Mutating a minibinder against an exonuclease domain-containing protein

The target is an exonuclease domain-containing protein, or possibly one domain of it: MLPILLDIEASGFGRGSYPIEVGLARADGSTCAFLIQPLEEWTHWDPKAELLHGISRGRLHREGHPVIEVARWLNDELASAGIAYSDSWGYDNTWLSLLFHHAGMLPRFRLEALRRLLDESQLERWGAMKETIIRERGIQRHRAGEDARLLQLTYQRTRDAAGLA

The starting design is a 69-residue minibinder: MTPEQIEYIREFAANFIRQSRENGASDDEIRENFRWHLLNLRMPEGLDLDPDSPDFREAMAILDELLAQ

This is the structural model for those sequences.
């Protein structure tokens, strides 16, 4: 059974940043992601981050889901397992905290650092395997669902390779 | 802070620095951004640091130590 991966795209990385997209790679390898409609007070915008993720602020207002819907969805998805993992764990913890605070909800899961699942051999192979998977699958980076799945595949394949000795 | 909380903050700060440098942030930007993230961190439970406390100052000092490496 694969670890559940969570990834967040945000308006930027600095003061006042907020989540704009959240994605999951589920234990069965399926993915789902939602754009998040910014609250009126969420005014931060980093053009450098937009160059990476390609999501305009206008698209978020048109296509994004309300924060309460996204928080509810995350709880519905994750309450049974009680845990999800992320690579940008320090940033993602803050952005999840912000999401749930404004939704008026408590998370029913913990977010843990993906690095805690990796043994030394997986860490050594991580970068090369991740690049291989990006090339093999033609992954377009910096979208939350695709990035979550990329991390999950990298975990799986570095773990499988560790068993070759 | 307890030794467990110190280890948590050290892991948090190390992850934060690594990702921030990959995104081209300067040390000054990292420090400012980390302060904001630390003020808003509510997960996991039991790590809500009072910004006026010695523990918060200790967390910022851990960041500064890691930045110097």

The site centers on a helical stretch of the target that displays W89, G90, Y91, N93, T94, W95 and S97. Around it lie a target loop running from F13 to S17, the acidic D87, and the basic pair R115 and R116. The binder covers this surface with its first two helices and the loop that follows them. All structures and binding effects here are computed, not measured, and reflect how a structure prediction model judges the interface.

Every mutation is in the binder. Each trial builds on the current lead, which at first is the starting design.

Trial 1 makes Y8P and H37M. In helix 1, Y8 rests on target W89 and hydrogen-bonds to N93. In helix 2, H37 nestles against target Y91, T94 and W95, hydrogen-bonding to T94 and the F13 backbone. Does this variant weaken or strengthen the association?

Prediction: Weakens it, so the starting design stays. The variant has no reliable placement on the target. Proline may disturb the helix, and methionine cannot reproduce histidine's hydrogen bonds, but the two effects are not separated.

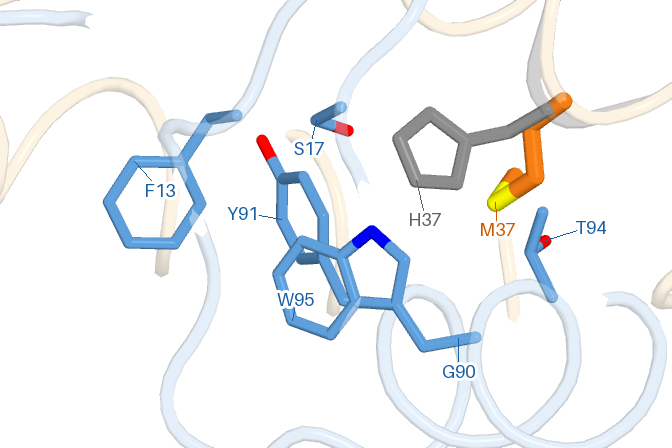
H37M overlaid on the earlier pose near target F13, Y91, T94 and W95, with the old side chain gray, the new one orange and target residues blue. Dashes in these pictures mark polar contacts in a single prediction; the text counts only contacts that most of the models share.

Trial 2 makes N15S and E32D. N15, in helix 1, hydrogen-bonds to the backbone of target D87 and G90, while E32, in helix 2, has no lasting contact. Is binding up, down or flat?

Prediction: Up, and both mutations carry forward. S15 bonds to the backbone of target W89 and G90, and D32 grazes target R15. The shorter serine may fit better against that backbone, though either mutation could be responsible.

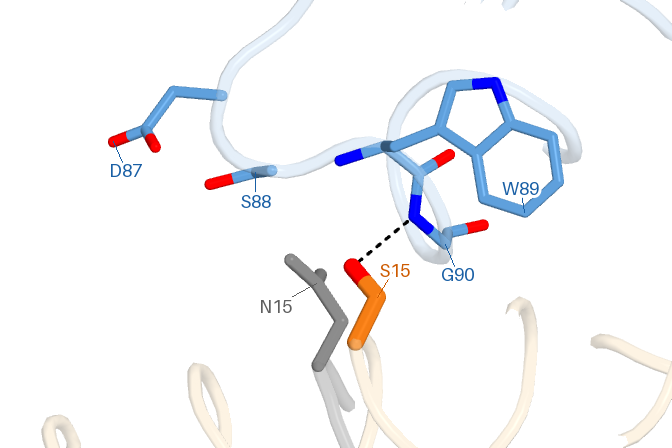
N15S beside target D87, S88, W89 and G90.

Trial 3 makes W36S in helix 2, where the tryptophan lies against target R15 and G16. What does this do to binding?

Prediction: It severely impairs binding and is dropped. The model finds no convincing bound arrangement, which suggests that this lead depends on the large ring covering the target loop.

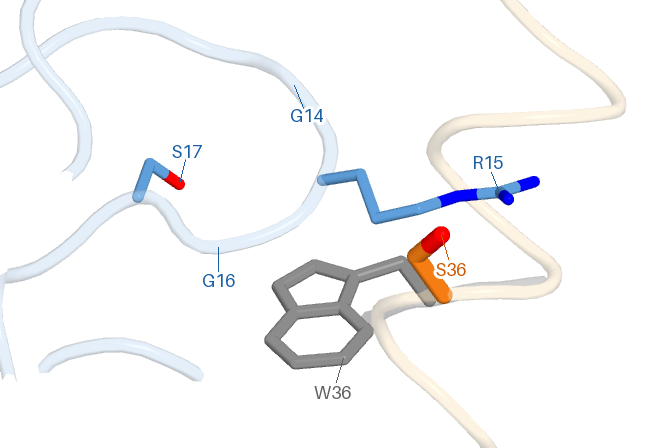
W36S overlaid on the earlier pose, with target G14, R15, G16 and S17.

Trial 4 combines E11L, N33L, H37Y and M43K. E11, in helix 1, touches target W89 and forms a salt bridge with R116. N33, in helix 2, meets target G14, H37 links target F13 and T94, and the loop residue M43 contacts target L96, S97 and P107. Does the set raise, lower or preserve binding?

Prediction: Lowers it sharply, and none is kept. The complex is too uncertain to read. A lost salt bridge, crowding at position 37 and a charge in place of a nonpolar contact are all plausible causes.

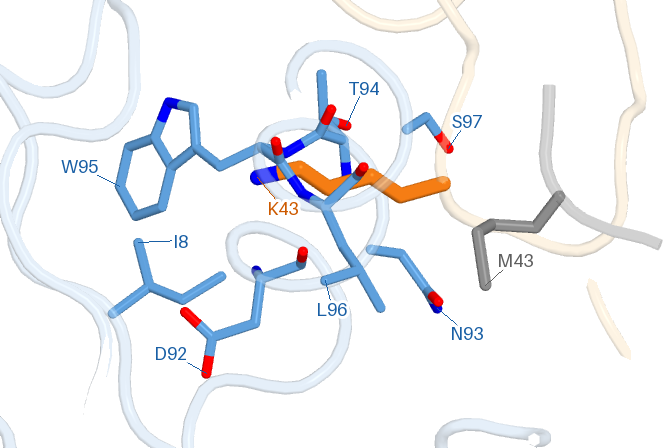
M43K overlaid on the earlier pose, near target N93, L96 and S97.

Trial 5 makes D32R and H37N. D32 brushes target R15, and H37 holds its hydrogen bonds beside target Y91 and W95. Would I regret ordering this variant, binding-wise?

Prediction: Probably; binding gets much worse, and the current lead stands. No dependable pose emerges. R32 may repel target R15, and asparagine, although polar, may lack the reach and flat surface of the histidine ring.

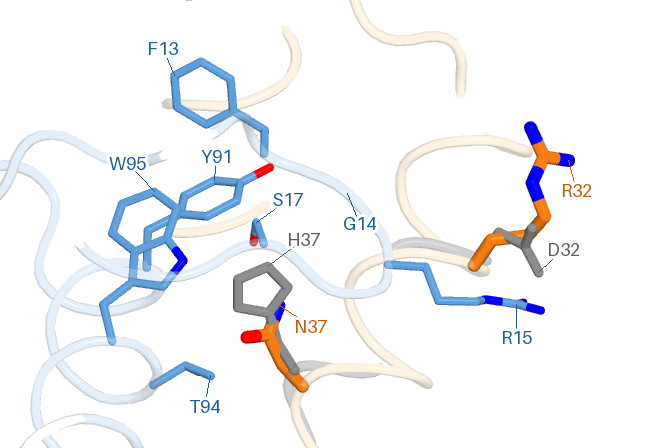
H37N and D32R overlaid on the earlier pose, with target F13, R15, Y91 and T94.

Trial 6 makes E22K, reversing a charge in helix 1 at a position with no consistent target contact. Does it weaken or strengthen the association?

Prediction: Strengthens it, and K22 joins the current lead. The lysine only just reaches target D87. Elsewhere, binder R42 gains packing and a hydrogen bond with target H101, while binder Q19 loses its bond to target S88. A positive charge probably suits the neighborhood of D87 better than a negative one.

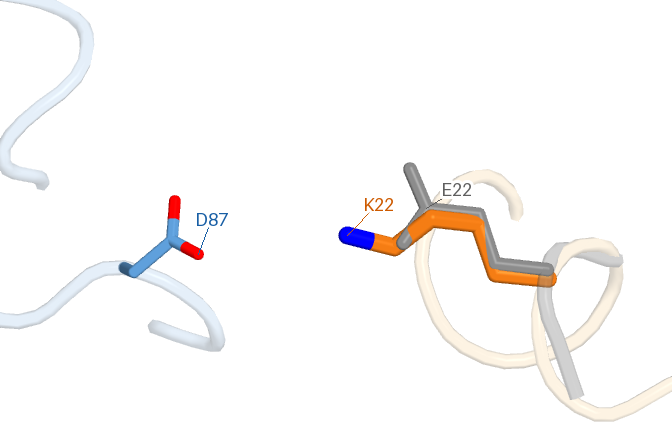
E22K with target D87.

Trial 7 makes S15N, restoring the starting residue. S15 touches target W89 and hydrogen-bonds to the backbone of W89 and G90. Up, down or flat for binding?

Prediction: Far down, so serine stays. The binder can no longer be placed with confidence. This single mutation suggests that a small side chain fits best here, although the starting design does accommodate asparagine.

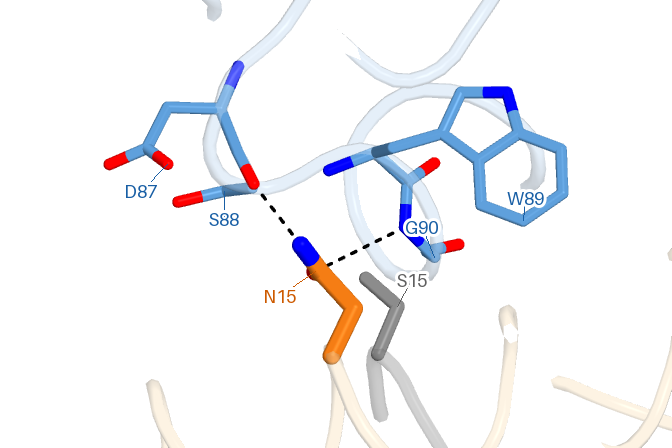
S15N next to target D87, S88, W89 and G90.

Trial 8 makes Y8F, F16I, R18P and K22T, all in helix 1. Y8 contacts target W89 and N93, F16 leans on target Y91, R18 lies against the like-charged target R115, and K22 skims target D87. What happens to binding?

Prediction: It is greatly impaired, and the set is discarded. There is no trustworthy pose to inspect. A proline within the helix is a natural suspect, but the variant also gives up a hydroxyl, an aromatic ring and the lysine near target D87.

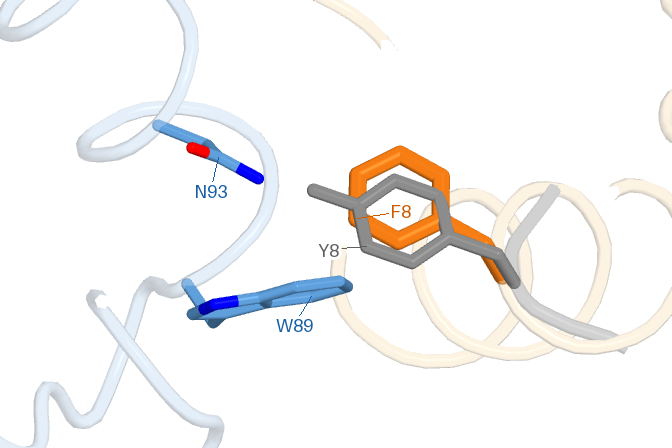
Y8F overlaid on the earlier pose, with target W89 and N93.

Trial 9 makes F16Y and R42H. F16 sits against target Y91, and R42, in the loop after helix 2, touches and hydrogen-bonds to target S97 and H101. Does the pair raise, lower or preserve binding?

Prediction: Lowers it greatly, leaving the current lead in place. The docking becomes uncertain. Perhaps the added hydroxyl has no room beside target Y91, or histidine cannot match arginine's reach.

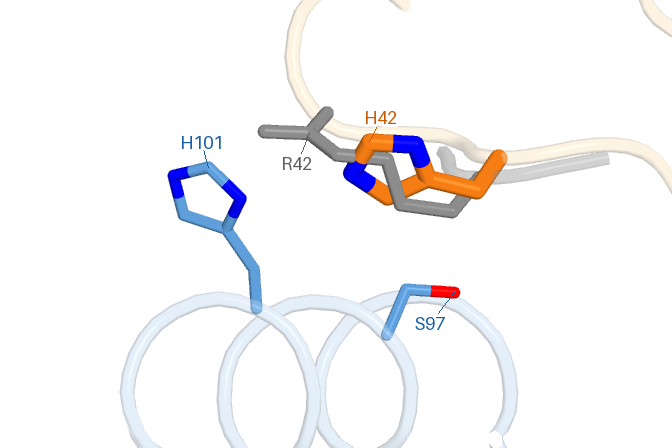
R42H with target S97 and H101.

Trial 10 makes W36S again, now on the lead carrying K22. Here W36 covers target R15, G16 and S17. Is this an order I would regret for binding?

Prediction: No, it improves binding and is kept. S36 still touches target R15. Binder H37 gains a hydrogen bond to target S17 and binder F12 reaches target T94, while the backbone bonds of binder H37 and R42 and the contact of L41 with target N93 lapse. Removing bulk may let the binder settle differently. Only E22K distinguishes this variant from that of trial 3, and the contacts do not readily explain the reversal.

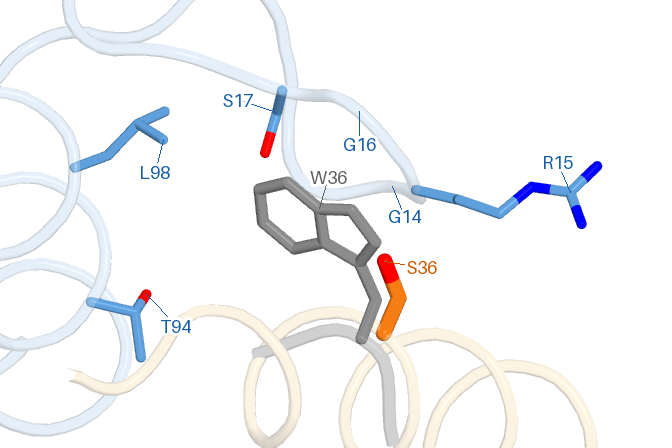
W36S with target R15, G16, S17, T94 and L98.

Trial 11 makes R18W and R42N. R18 lies against target R115, and R42 now makes only glancing contact with target S97 and H101. Does the variant weaken or strengthen the association?

Prediction: Weakens it, so both arginines stay. W18 rests on target D87, and N42 grazes target S97. Binder Q19 regains its bond to target S88, but E11 loses packing against target R116 and K22 comes near the positive target K130. These shifts may outweigh any relief of the repulsion between arginines.

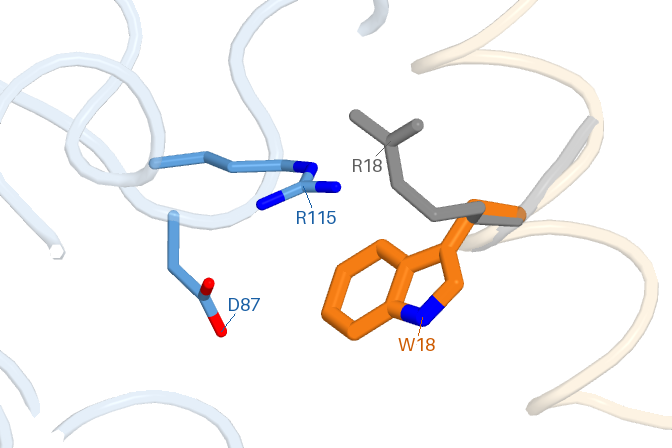
R18W with target D87 and R115.

Trial 12 makes M43P and L49F, at two loop positions that have no persistent target contact in the current lead. Does binding go up, go down or stay flat?

Prediction: Up, and both are retained. Neither new residue engages the target steadily, but binder L41 returns to target N93 and R42 recovers its backbone hydrogen bond with target S97. The benefit is probably indirect, through the shape or stiffness of the loop.

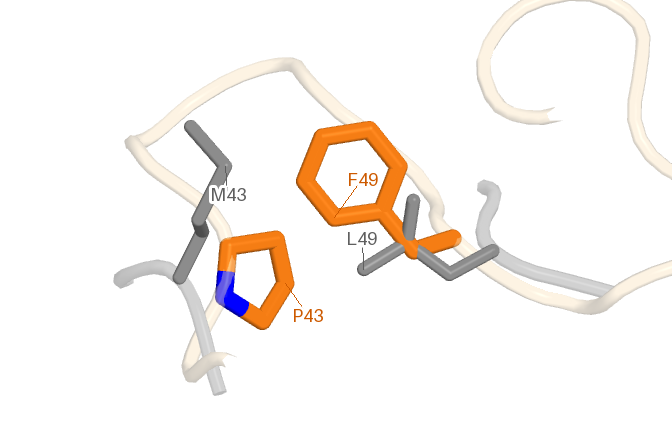
M43P and L49F, with no target residue close enough to be drawn.

Trial 13 makes E11Q and F12N in helix 1. E11 touches target W89 and pairs with R116, while F12 spreads over target W89, G90 and T94. What do these mutations do to binding?

Prediction: They impair it severely and are not kept. No clear binding mode remains. Removing a salt bridge and a neighboring hydrophobic contact together likely loosens the hold of helix 1.

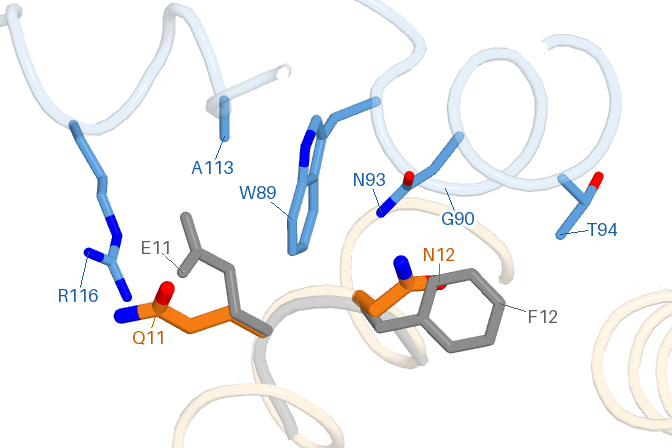
F12N and E11Q overlaid on the earlier pose, with target W89, G90, T94 and R116.

Trial 14 makes F12L alone, replacing the same ring that covers target W89, G90 and T94. Does it raise, lower or preserve binding?

Prediction: Lowers it, and the current lead is unchanged. L12 keeps target W89 and G90 but no longer reaches T94. Binder F16 picks up target G90, and binder N33 and N40 gain hydrogen bonds with target Y91 and S97, respectively. In this setting, those gains apparently fail to make up for the ring.

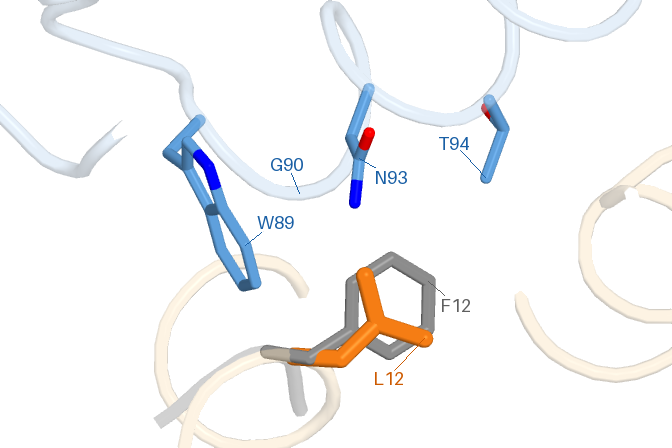
F12L with target W89, G90, N93 and T94.

Trial 15 makes E11Y and H37L. E11 forms the salt bridge to target R116, and H37 hydrogen-bonds to target F13, S17 and T94. As far as binding goes, would I regret ordering it?

Prediction: Probably; binding gets far worse, and both are dropped. The model cannot settle on a complex. Tyrosine lacks the charge and leucine lacks the polar atoms, so either loss could explain the result.

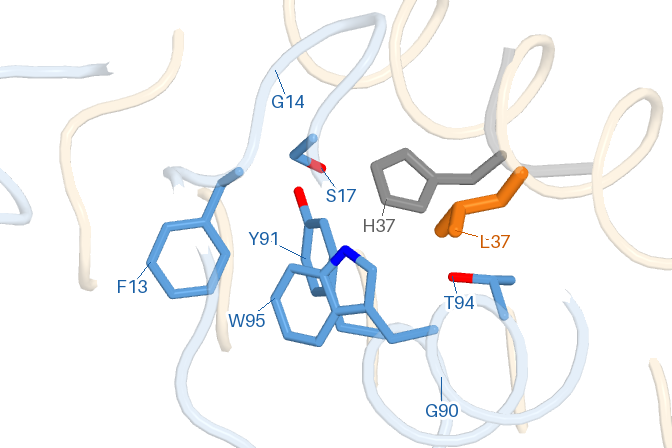
H37L overlaid on the earlier pose, among target F13, S17, Y91, T94 and W95.

Trial 16 makes E11D, exchanging one acid for another where E11 contacts target W89 and R116. Does this weaken or strengthen the association?

Prediction: Weakens it greatly, so glutamate stays. The variant lacks a reliable pose even though its charge is unchanged. Glutamate's extra methylene is probably needed to lie along target W89 and still reach R116.

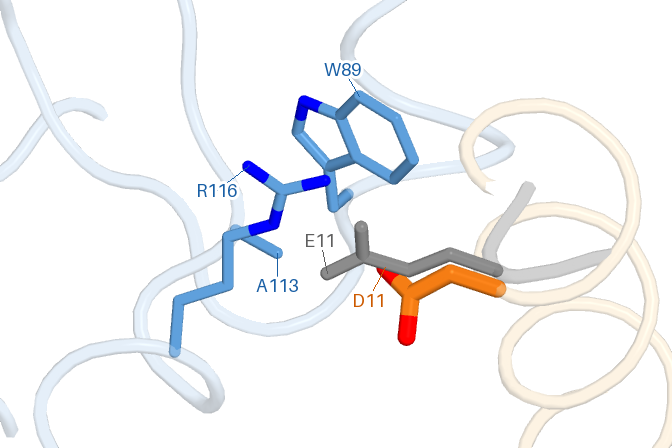
E11D overlaid on the earlier pose, with target W89, A113 and R116.

Trial 17 combines F12L, N23I, D50S and F56M. F12 covers target W89, G90 and T94, and N23, in helix 1, touches target F13. D50, in the loop, and F56, in helix 3, have no regular target partner. Is binding up, down or flat?

Prediction: Up, and all four enter the current lead. L12 contacts target W89 and G90, and I23 rests on target F13. Binder F16 extends to target G90 and T94, while N33 trades its contact with target G14 for a hydrogen bond to Y91. Since F12L alone fares worse on the same lead, the gain must involve at least one companion. Nonpolar I23 against an aromatic ring is a plausible candidate, but it is not tested alone.

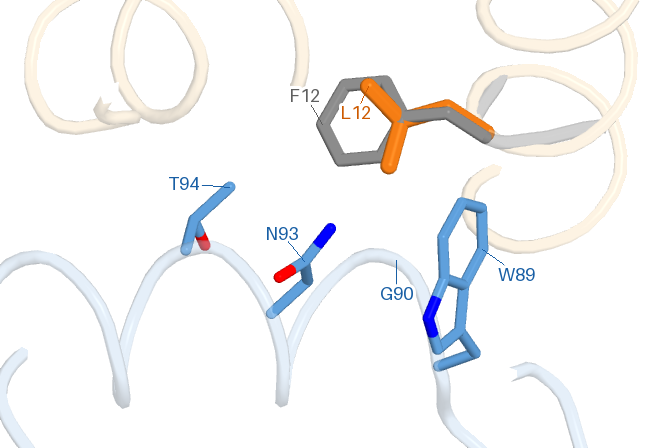
F12L beside target W89, G90, N93 and T94.

Trial 18 makes R42W. The arginine now touches target L106 and has a backbone hydrogen bond with target S97. What does the mutation do to binding?

Prediction: It impairs binding and is not kept. W42 retains the backbone bond and lies against target F100, H101 and L106. The wider contact does not explain the decline, though this position may prefer a flexible, charged side chain.

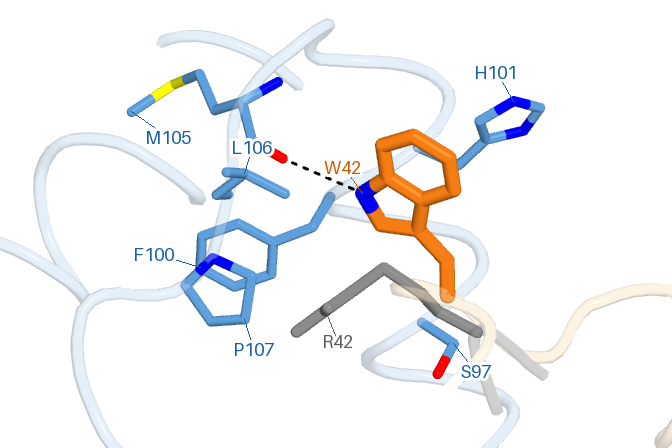
R42W with target S97, F100, H101 and L106.

The best design overall comes from trial 17: MTPEQIEYIRELAASFIRQSRKIGASDDEIRDNFRSHLLNLRPPEGLDFSPDSPDMREAMAILDELLAQ

It carries F12L, N15S, E22K, N23I, E32D, W36S, M43P, L49F, D50S and F56M. Its interface is modelled with confidence, and its predicted binding is far better than that of the starting design.

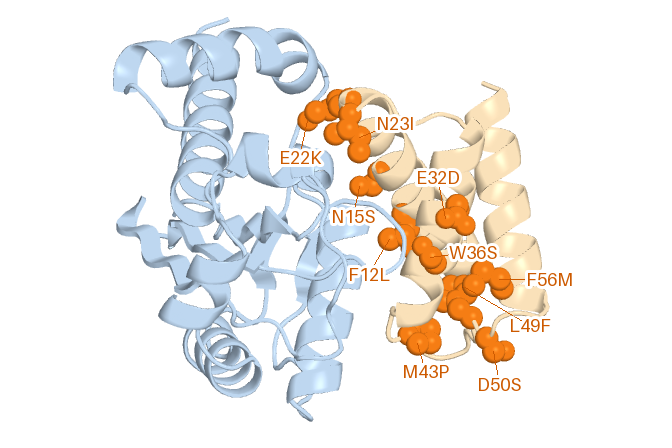
The final complex, with the target pale blue, the binder pale orange and side chains that differ from the start as orange spheres.

Against this target, the predictions favor a first helix fitted closely to the surface around target W89, G90 and Y91. That means glutamate at binder position 11 to reach target R116, a small serine at 15 to bond with the target backbone, and hydrophobic residues at 12 and 16. Lysine is favored over glutamate at 22, near target D87. The best design also places Y8 on target W89 and I23 on target F13, though neither contribution is isolated.

In helix 2, the predictions favor H37, which joins the target's loop to its helix through hydrogen bonds and packing. Every variant replacing it fares worse, although each carries other mutations too. In the final model, binder D32 forms a salt bridge with target R15, and the binder loop holds L41 and R42 against target N93 and S97.

The predictions argue against shortening E11 or returning S15 to asparagine, against replacing R42, and, less directly, against proline in helix 1. They also show that more contact need not mean better modelled binding, and that W36S and F12L can each appear in a better or a worse design depending on the rest of the binder.